Client: The target is a thioredoxin from Gammaproteobacteria: MPVLVDFWAPWCGPCVGFAPVYAEVAESAQTQLRFLKLDTQAHPQSGAAFGIRSIPTLILFHQGKEVTRLSGALPKLQFQQWLVEQLQALN

The starting design is a 93-residue minibinder: DIERKSAKYLRAFLDALSAVEDEDEENRVEVEGGVFRESRRLFKAVIEATRRMAEEEGSKDKEEAAEAFEKLLERKENGNIVEFTFEEVAKLN

Folding the sequences together gives this model.
């Protein structure tokens, strides 16, 4: 099952503002993929380990590897459109 | 060090989780402070996937992660949910 991870931090205003959008989309799409959040402040080396240079960053994992990533907070509709496109690209 | 190990194990966990076909309907949401909550059944499937990927890739990092996850499972009481942090997992190894 695909896994989407929102890499965020409490000090990041755009991340905090995106959280309700992420939660709304997760509720409507939870049967299609797993939605996780990862607090980069609680995981200090995760930014380096995943090559993250800005937050929020979303990384999509499928079948044991990273498939794609998205940097920045999107409005809900744009995020939903992006997600549909990525899921359709998976077989 | 603990921080490097926890990041390495987190990578292994996410890779393995994305390879597991699991019918568990619960959303997994990181609890405040980096605490993860997973069903025991899903966590066992993640361990199995991590070991499979370690063998297929020849990855000592994933082999080490699987060992750490198994130690964590042994330390947690029987129950349907495993709560943990990757710092906790890193300290087991």

How does it sit?

Consultant: Every structure and binding outcome here is computed, not measured. The binder's first helix lies across the target's strands and a neighbouring helix. Its Leu10, Leu14 and Leu17 face a hydrophobic patch that includes target Val3, Val5, Leu38, Phe50 and Phe61. Binder Ser18 hydrogen-bonds to the backbone of target Gln63 and Gly64, and in the following loop, binder Asp22 forms a salt bridge with target Arg34.

Client: Say we give the binder tyrosine in place of Leu14 and glutamate in place of Ser18. The leucine touches target Val5, Phe50 and Phe61, and the serine nestles against target Val3, Phe61 and His62. Gain, loss, or no real change?

Consultant: A large predicted loss, with no reliable binding pose. Glutamate may be too big and charged for the serine's niche, though tyrosine could also contribute.

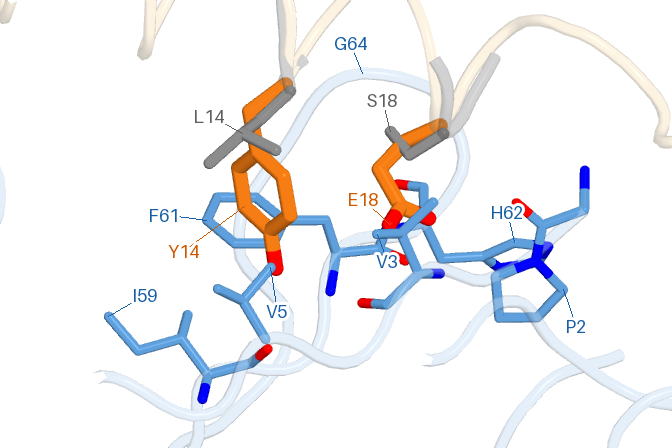
Binder mutations Tyr14 and Glu18, overlaid on the earlier pose, show old side chains in gray, new in orange, and target residues including Val5 and Phe61 in blue. In every panel, a dashed line is a polar contact in that particular model; only those that persist from model to model count as bonds in the text.

Client: Leu17 touches target Val3 and Arg34, and Ala19 target Gln63. Is aspartate in place of Leu17, with serine in place of Ala19, predicted to strengthen or weaken binding?

Consultant: Predicted to weaken it greatly, and the candidate has no dependable placement. A short, charged side chain probably cannot replace leucine's hydrophobic contact.

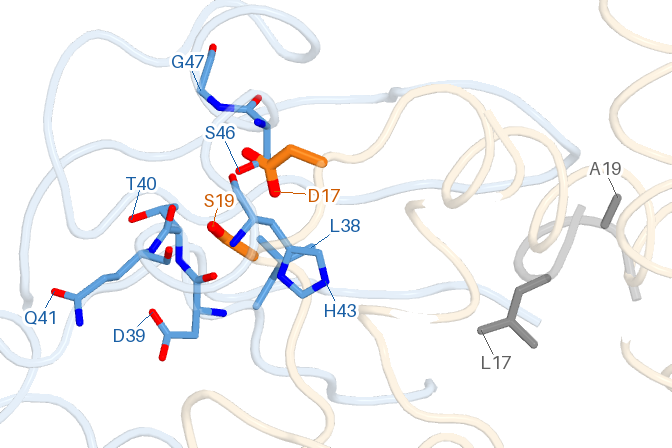
Mutations Asp17 and Ser19 are overlaid on the earlier pose, with target Leu38, Asp39 and His43.

Client: Does arginine in place of Leu17 improve recognition, alongside isoleucine in place of Glu21, a loop residue grazing target Met1?

Consultant: No, predicted recognition worsens. Ile21 finds no lasting contact, while Arg17 gives up leucine's packing and approaches target Arg34, where the positive charges likely repel.

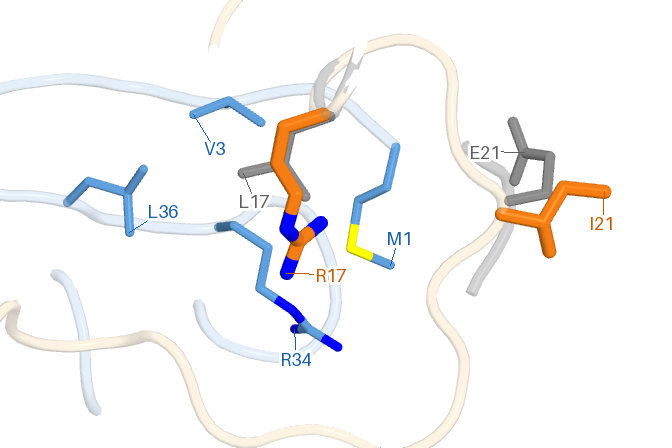
Mutations Arg17 and Ile21 appear with target Met1, Val3 and Arg34.

Client: Arg11 touches target Phe50 and hydrogen-bonds to target Ala49's backbone. Say we put lysine in place of Arg11 and phenylalanine in place of Leu14, over the hydrophobic patch. Gain or loss?

Consultant: A predicted gain, so this becomes the reference, the design that candidates build on and are compared with. Phe14 keeps leucine's partners and adds target Phe7, Leu36 and Leu38. Lys11 retains the packing but loses the hydrogen bond. Binder Arg4, Asn27 and Val29 also pick up contacts. The ring probably fills the patch better, though neither mutation is tested alone.

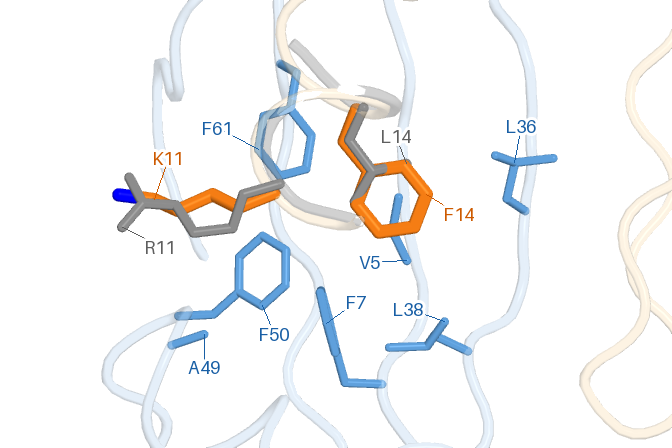
Mutations Phe14 and Lys11 appear with target Phe7, Leu36, Phe50 and Phe61.

Client: Glu3, early in the first helix, rests on target Pro44. Would tyrosine in place of Glu3, with lysine in place of the hydrogen-bonding Ser18, strengthen or weaken binding?

Consultant: It is predicted to weaken sharply, leaving no trustworthy pose. As with glutamate, a long charged side chain may not fit position 18.

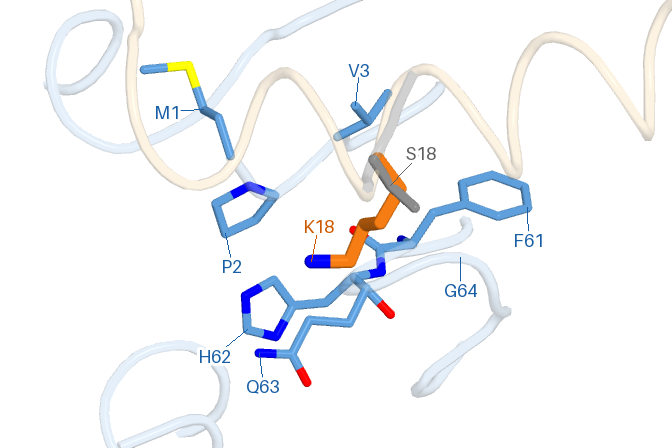
The Lys18 mutation appears with target Val3, Phe61, His62 and Gly64.

Client: Arg4 and Ala7, on the same helix, both touch target Gln45. Do tyrosine in place of Arg4 and leucine in place of Ala7 improve recognition?

Consultant: No, modelled recognition worsens greatly. Leu7 reaches target Gln45, Ser46 and Ala49, but Tyr4 has no stable partner and Glu3 leaves target Pro44. Bulk at position 7 may lever this end of the helix away.

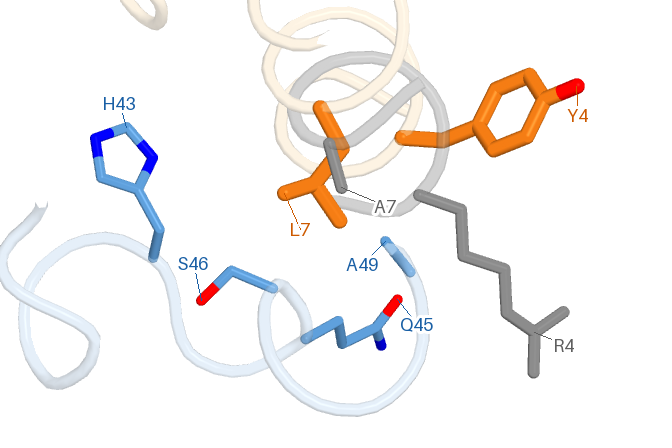
Mutations Leu7 and Tyr4 appear with target Gln45, Ser46 and Ala49.

Client: Say we use methionine in place of Arg4, by target Gln45, and arginine in place of Leu17, by target Val3 and Arg34. Gain or loss?

Consultant: A large predicted loss, without a credible pose. Arg17 may again repel target Arg34, but methionine's share is unknown.

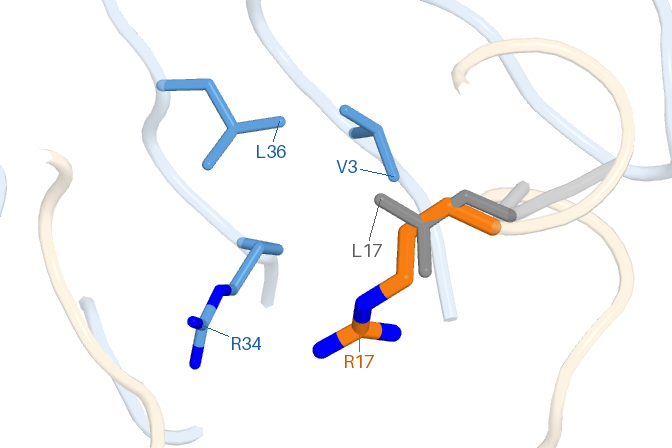
The Arg17 mutation appears with target Val3, Arg34 and Leu36.

Client: Phe14 spans the patch, and neighbouring Asp15 touches target Gly64. Do methionine in place of Phe14 and glutamate in place of Asp15 strengthen or weaken binding?

Consultant: They are predicted to weaken it. Glu15 adds target Phe61, but Met14 reaches only target Leu36 and Phe50, and binder Arg4, Asn27 and Arg28 lose contacts. A slim, flexible chain seems to cover the patch less well than a ring.

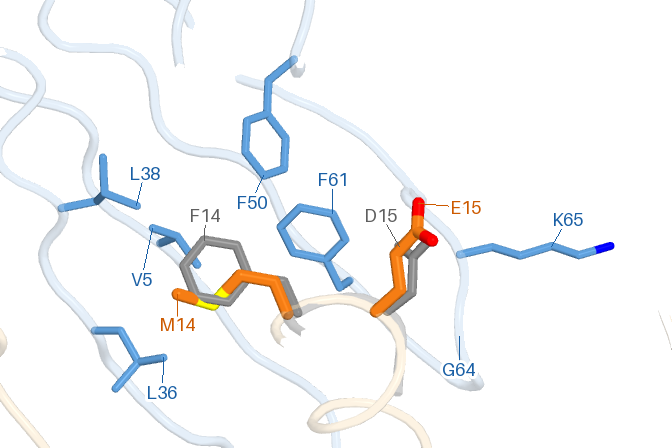
Mutations Met14 and Glu15 appear with target Leu36, Phe50, Phe61 and Gly64.

Client: Ala7 meets target Gln45, while Glu21 now has no regular partner. Does tyrosine in place of each improve recognition?

Consultant: No, predicted recognition is far poorer, and the placement is uncertain. Crowding at position 7 is plausible, though Tyr21 may matter too.

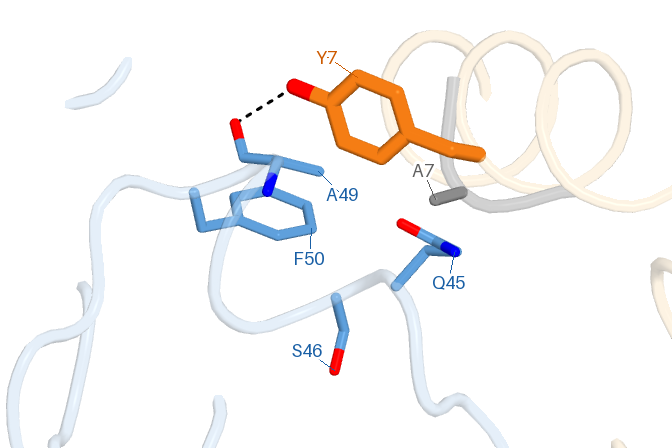
The Tyr7 mutation appears with target Gln45, Ser46 and Ala49.

Client: Say we put phenylalanine in place of both Leu17, against target Val3 and Arg34, and the unengaged Glu21. Gain or loss?

Consultant: A large predicted loss, with no convincing pose. Position 17 may need leucine's shape as well as its hydrophobicity, although the other ring confounds that reading.

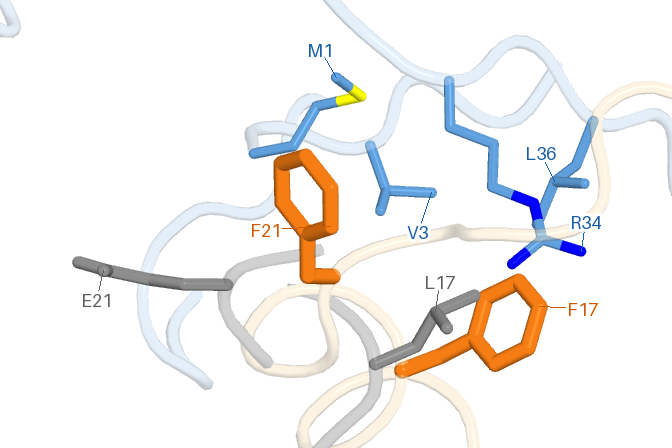
Mutations Phe17 and Phe21 appear with target Met1, Val3 and Arg34.

Client: What about arginine in place of Glu3, on target Pro44, with glycine in place of that same Leu17? Stronger or weaker?

Consultant: Predicted to be much weaker, with no reliable docking. Glycine removes the packing side chain and tends to loosen helices, either of which could contribute.

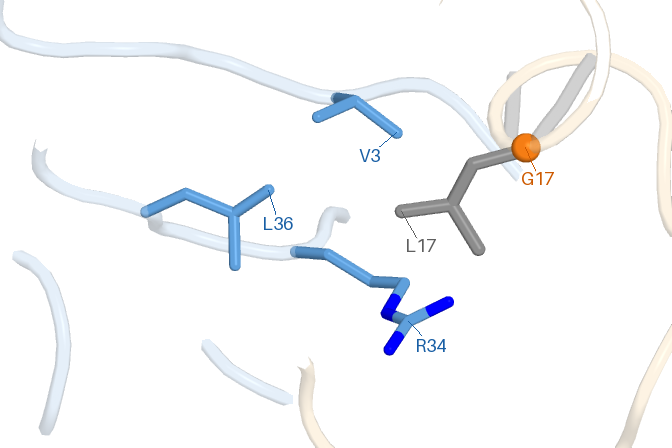
The Gly17 mutation appears with target Val3, Arg34 and Leu36.

Client: Does recognition improve with lysine in place of Ala7, beside target Gln45, and valine in place of Asp15, beside target Gly64?

Consultant: No, it is predicted to worsen greatly. Lys7 adds target Ala48 and Ala49, and Val15 adds target Phe61, yet binder Glu3 and Arg4 lose their contacts. Again, a larger residue 7 seems to displace its neighbours.

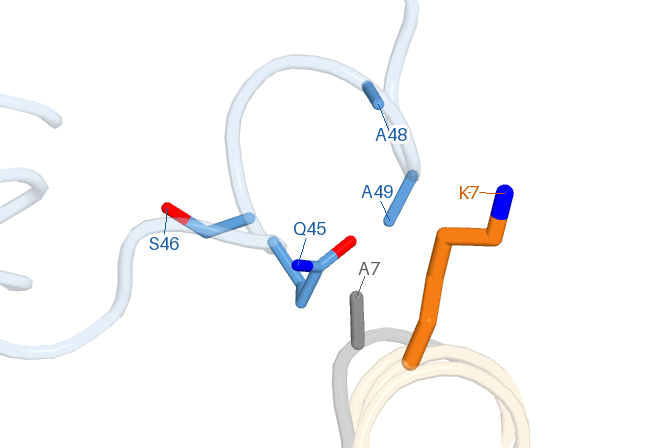
The Lys7 mutation appears with target Gln45, Ala48 and Ala49.

Client: In the loop, Asp22 now only brushes target Met1 and Arg34, while Asn27 has a backbone hydrogen bond with that arginine. Say we use serine in place of Asp22 and aspartate in place of Asn27. Gain or loss?

Consultant: A predicted gain, and both mutations join the reference. Ser22 grazes target Met1 and Asp27 keeps the backbone bond, so contacts hardly explain it. Perhaps negative charge complements target Arg34 better from position 27.

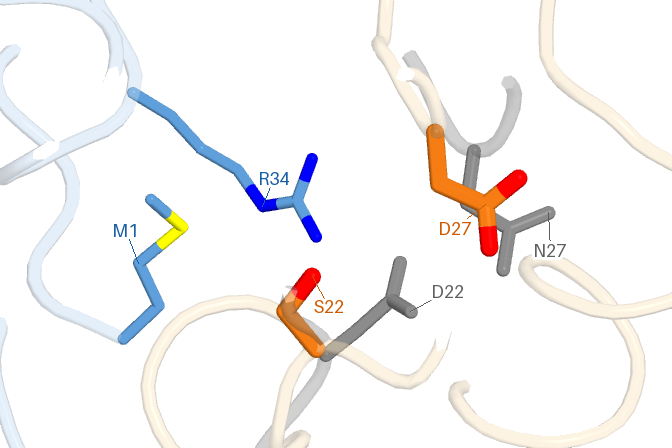
Mutations Ser22 and Asp27 appear with target Met1 and Arg34.

Client: Asp15 touches target Gly64, and loop residue Glu23 has no settled contact. Do glutamate in place of Asp15 and aspartate in place of Glu23 strengthen or weaken binding?

Consultant: Neither; predicted binding stays about the same, and the reference stands. Glu15 adds target Phe61, binder Leu42 meets target Arg34, and Asp23 stays free. Both swaps preserve charge, which may explain the tolerance.

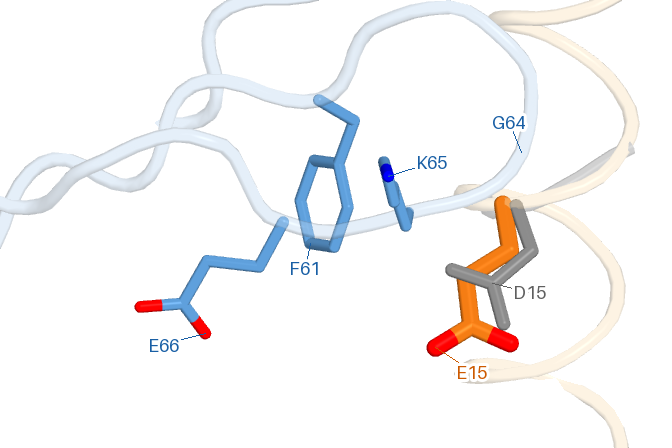
The Glu15 mutation appears with target Phe61 and Gly64.

Client: Leu10 lies against target Leu38, His43 and Phe50, and Ser18 bonds to the target's backbone. Do serine in place of Leu10 and alanine in place of Ser18 improve recognition?

Consultant: No, computed recognition falls steeply, and no pose is dependable. The candidate sheds both a hydrophobic side chain and a hydroxyl, and either could be responsible.

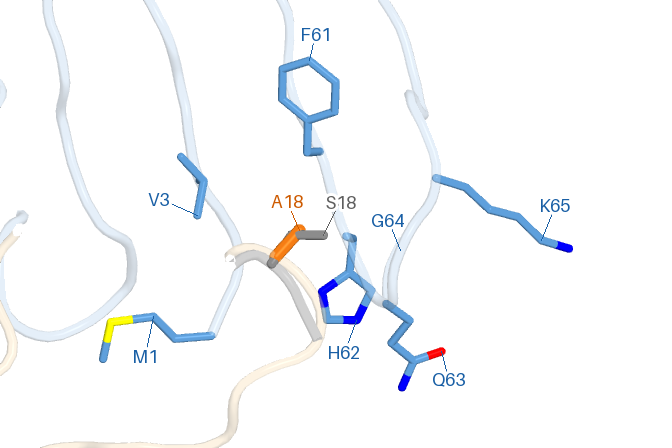
The Ala18 mutation appears with target Phe61, Gln63 and Gly64.

Client: Ala19 touches target Gln63, and Leu42, on the second helix, skims target Arg34. Say we put threonine in place of Ala19 and lysine in place of Leu42. Gain or loss?

Consultant: A large predicted loss. Thr19 keeps its partner, while Lys42 brings positive charge near target Arg34, which gains a salt bridge with binder Glu38. Repulsion, or threonine's poorer fit in helices, may outweigh that bridge.

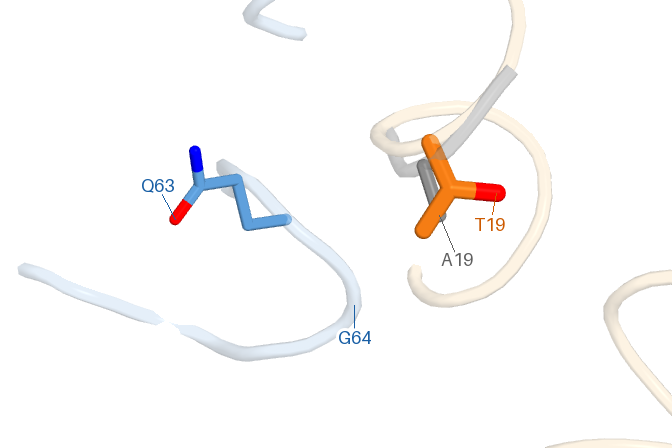
The Thr19 mutation appears with target Gln63 and Gly64.

Client: Take valine in place of Phe14, on the patch, and methionine in place of Val31, a strand residue just reaching target Leu36 and Lys37. Stronger or weaker?

Consultant: Predicted to be weaker. Met31 settles against target Lys37 and Leu38, but Val14 retains only target Phe50 and Phe61. As with methionine at 14, reduced coverage is the likely cost.

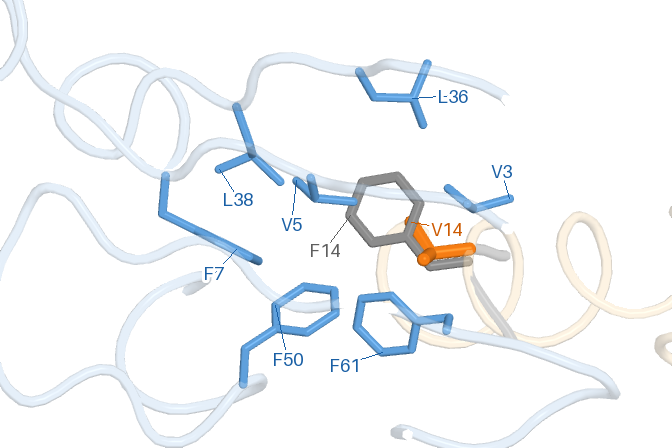
The Val14 mutation appears with target Val5, Leu36, Phe50 and Phe61.

Client: Lys11 leans on target Phe50, and loop residue Val29 on target Leu36. Do arginine in place of Lys11 and glutamate in place of Val29 improve recognition?

Consultant: No, predicted recognition worsens greatly, and the pose shifts. Arg11 keeps its packing and pairs with target Glu66, but nears target Arg69. Glu29 disengages, and despite new contacts elsewhere, Leu10 loses target His43 and Asp27 its backbone bond. Since the starting design accommodates Arg11, I suspect the charge replacing valine.

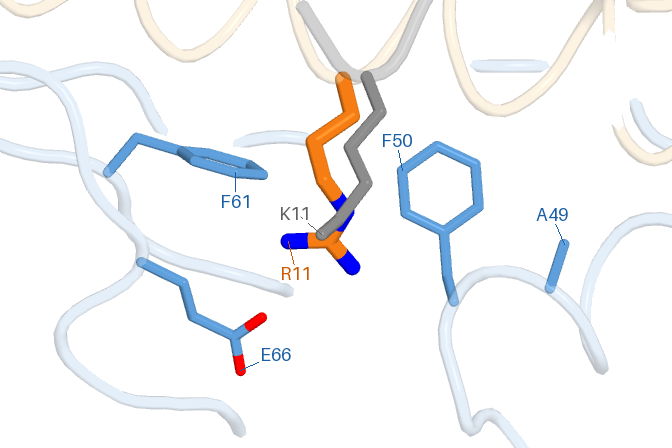
The Arg11 mutation appears with target Phe50 and Glu66.

Client: Say we put lysine in place of Glu3, on target Pro44, and glutamine in place of Asp27, bonded to target Arg34. Gain or loss?

Consultant: A large predicted loss. Lys3 moves to target Gln45, and Gln27 only grazes target Arg34. Losing the loop's bond and charge may hurt, as may reversing the charge at position 3.

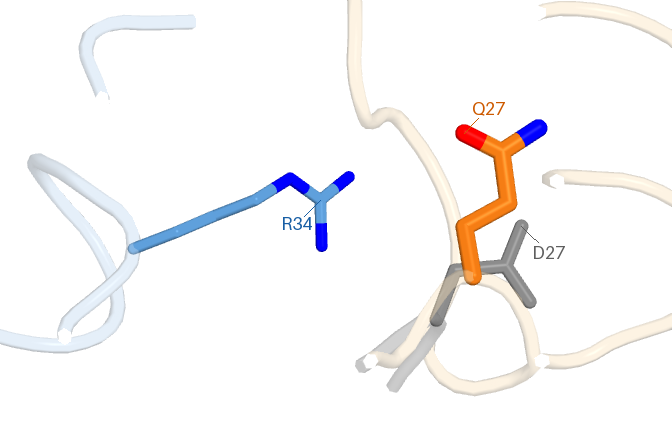
The Gln27 mutation appears with target Arg34.

Client: Which design comes out best?

Consultant: The reference carrying Lys11, Phe14, Ser22 and Asp27, predicted to bind far better than the start, with a confidently modelled interface: DIERKSAKYLKAFFDALSAVESEDEEDRVEVEGGVFRESRRLFKAVIEATRRMAEEEGSKDKEEAAEAFEKLLERKENGNIVEFTFEEVAKLN

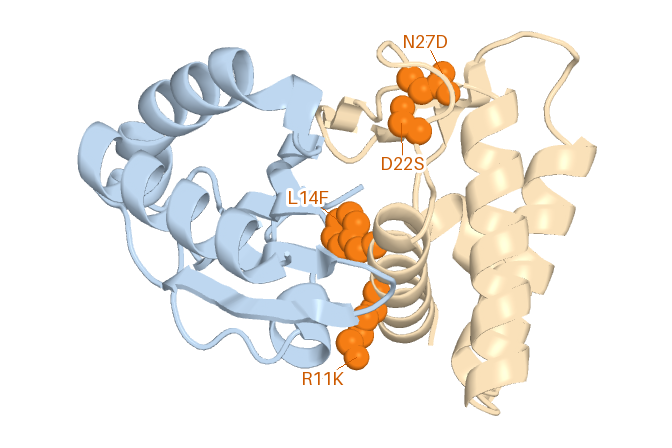
The final complex shows the target in pale blue, the binder in pale orange, and side chains that differ from the start as orange spheres.

Client: So what does this target want from a binder?

Consultant: The mutations come in pairs, so individual preferences are inferences. The predictions favor a helix covering the hydrophobic patch, with phenylalanine at 14 flanked by leucines at 10 and 17. They favor small residues where the helix runs close: alanine at 7, and serine at 18 to bond with the target's backbone. Position 15 appears to accept either acidic residue. In the loop, they favor Val29 against target Leu36, and Asp27, accompanied by Ser22, bonded to target Arg34. They disfavor bulk at 7 or 18, smaller side chains at 14, charge at 17 or 29, and added positive charge near target Arg34.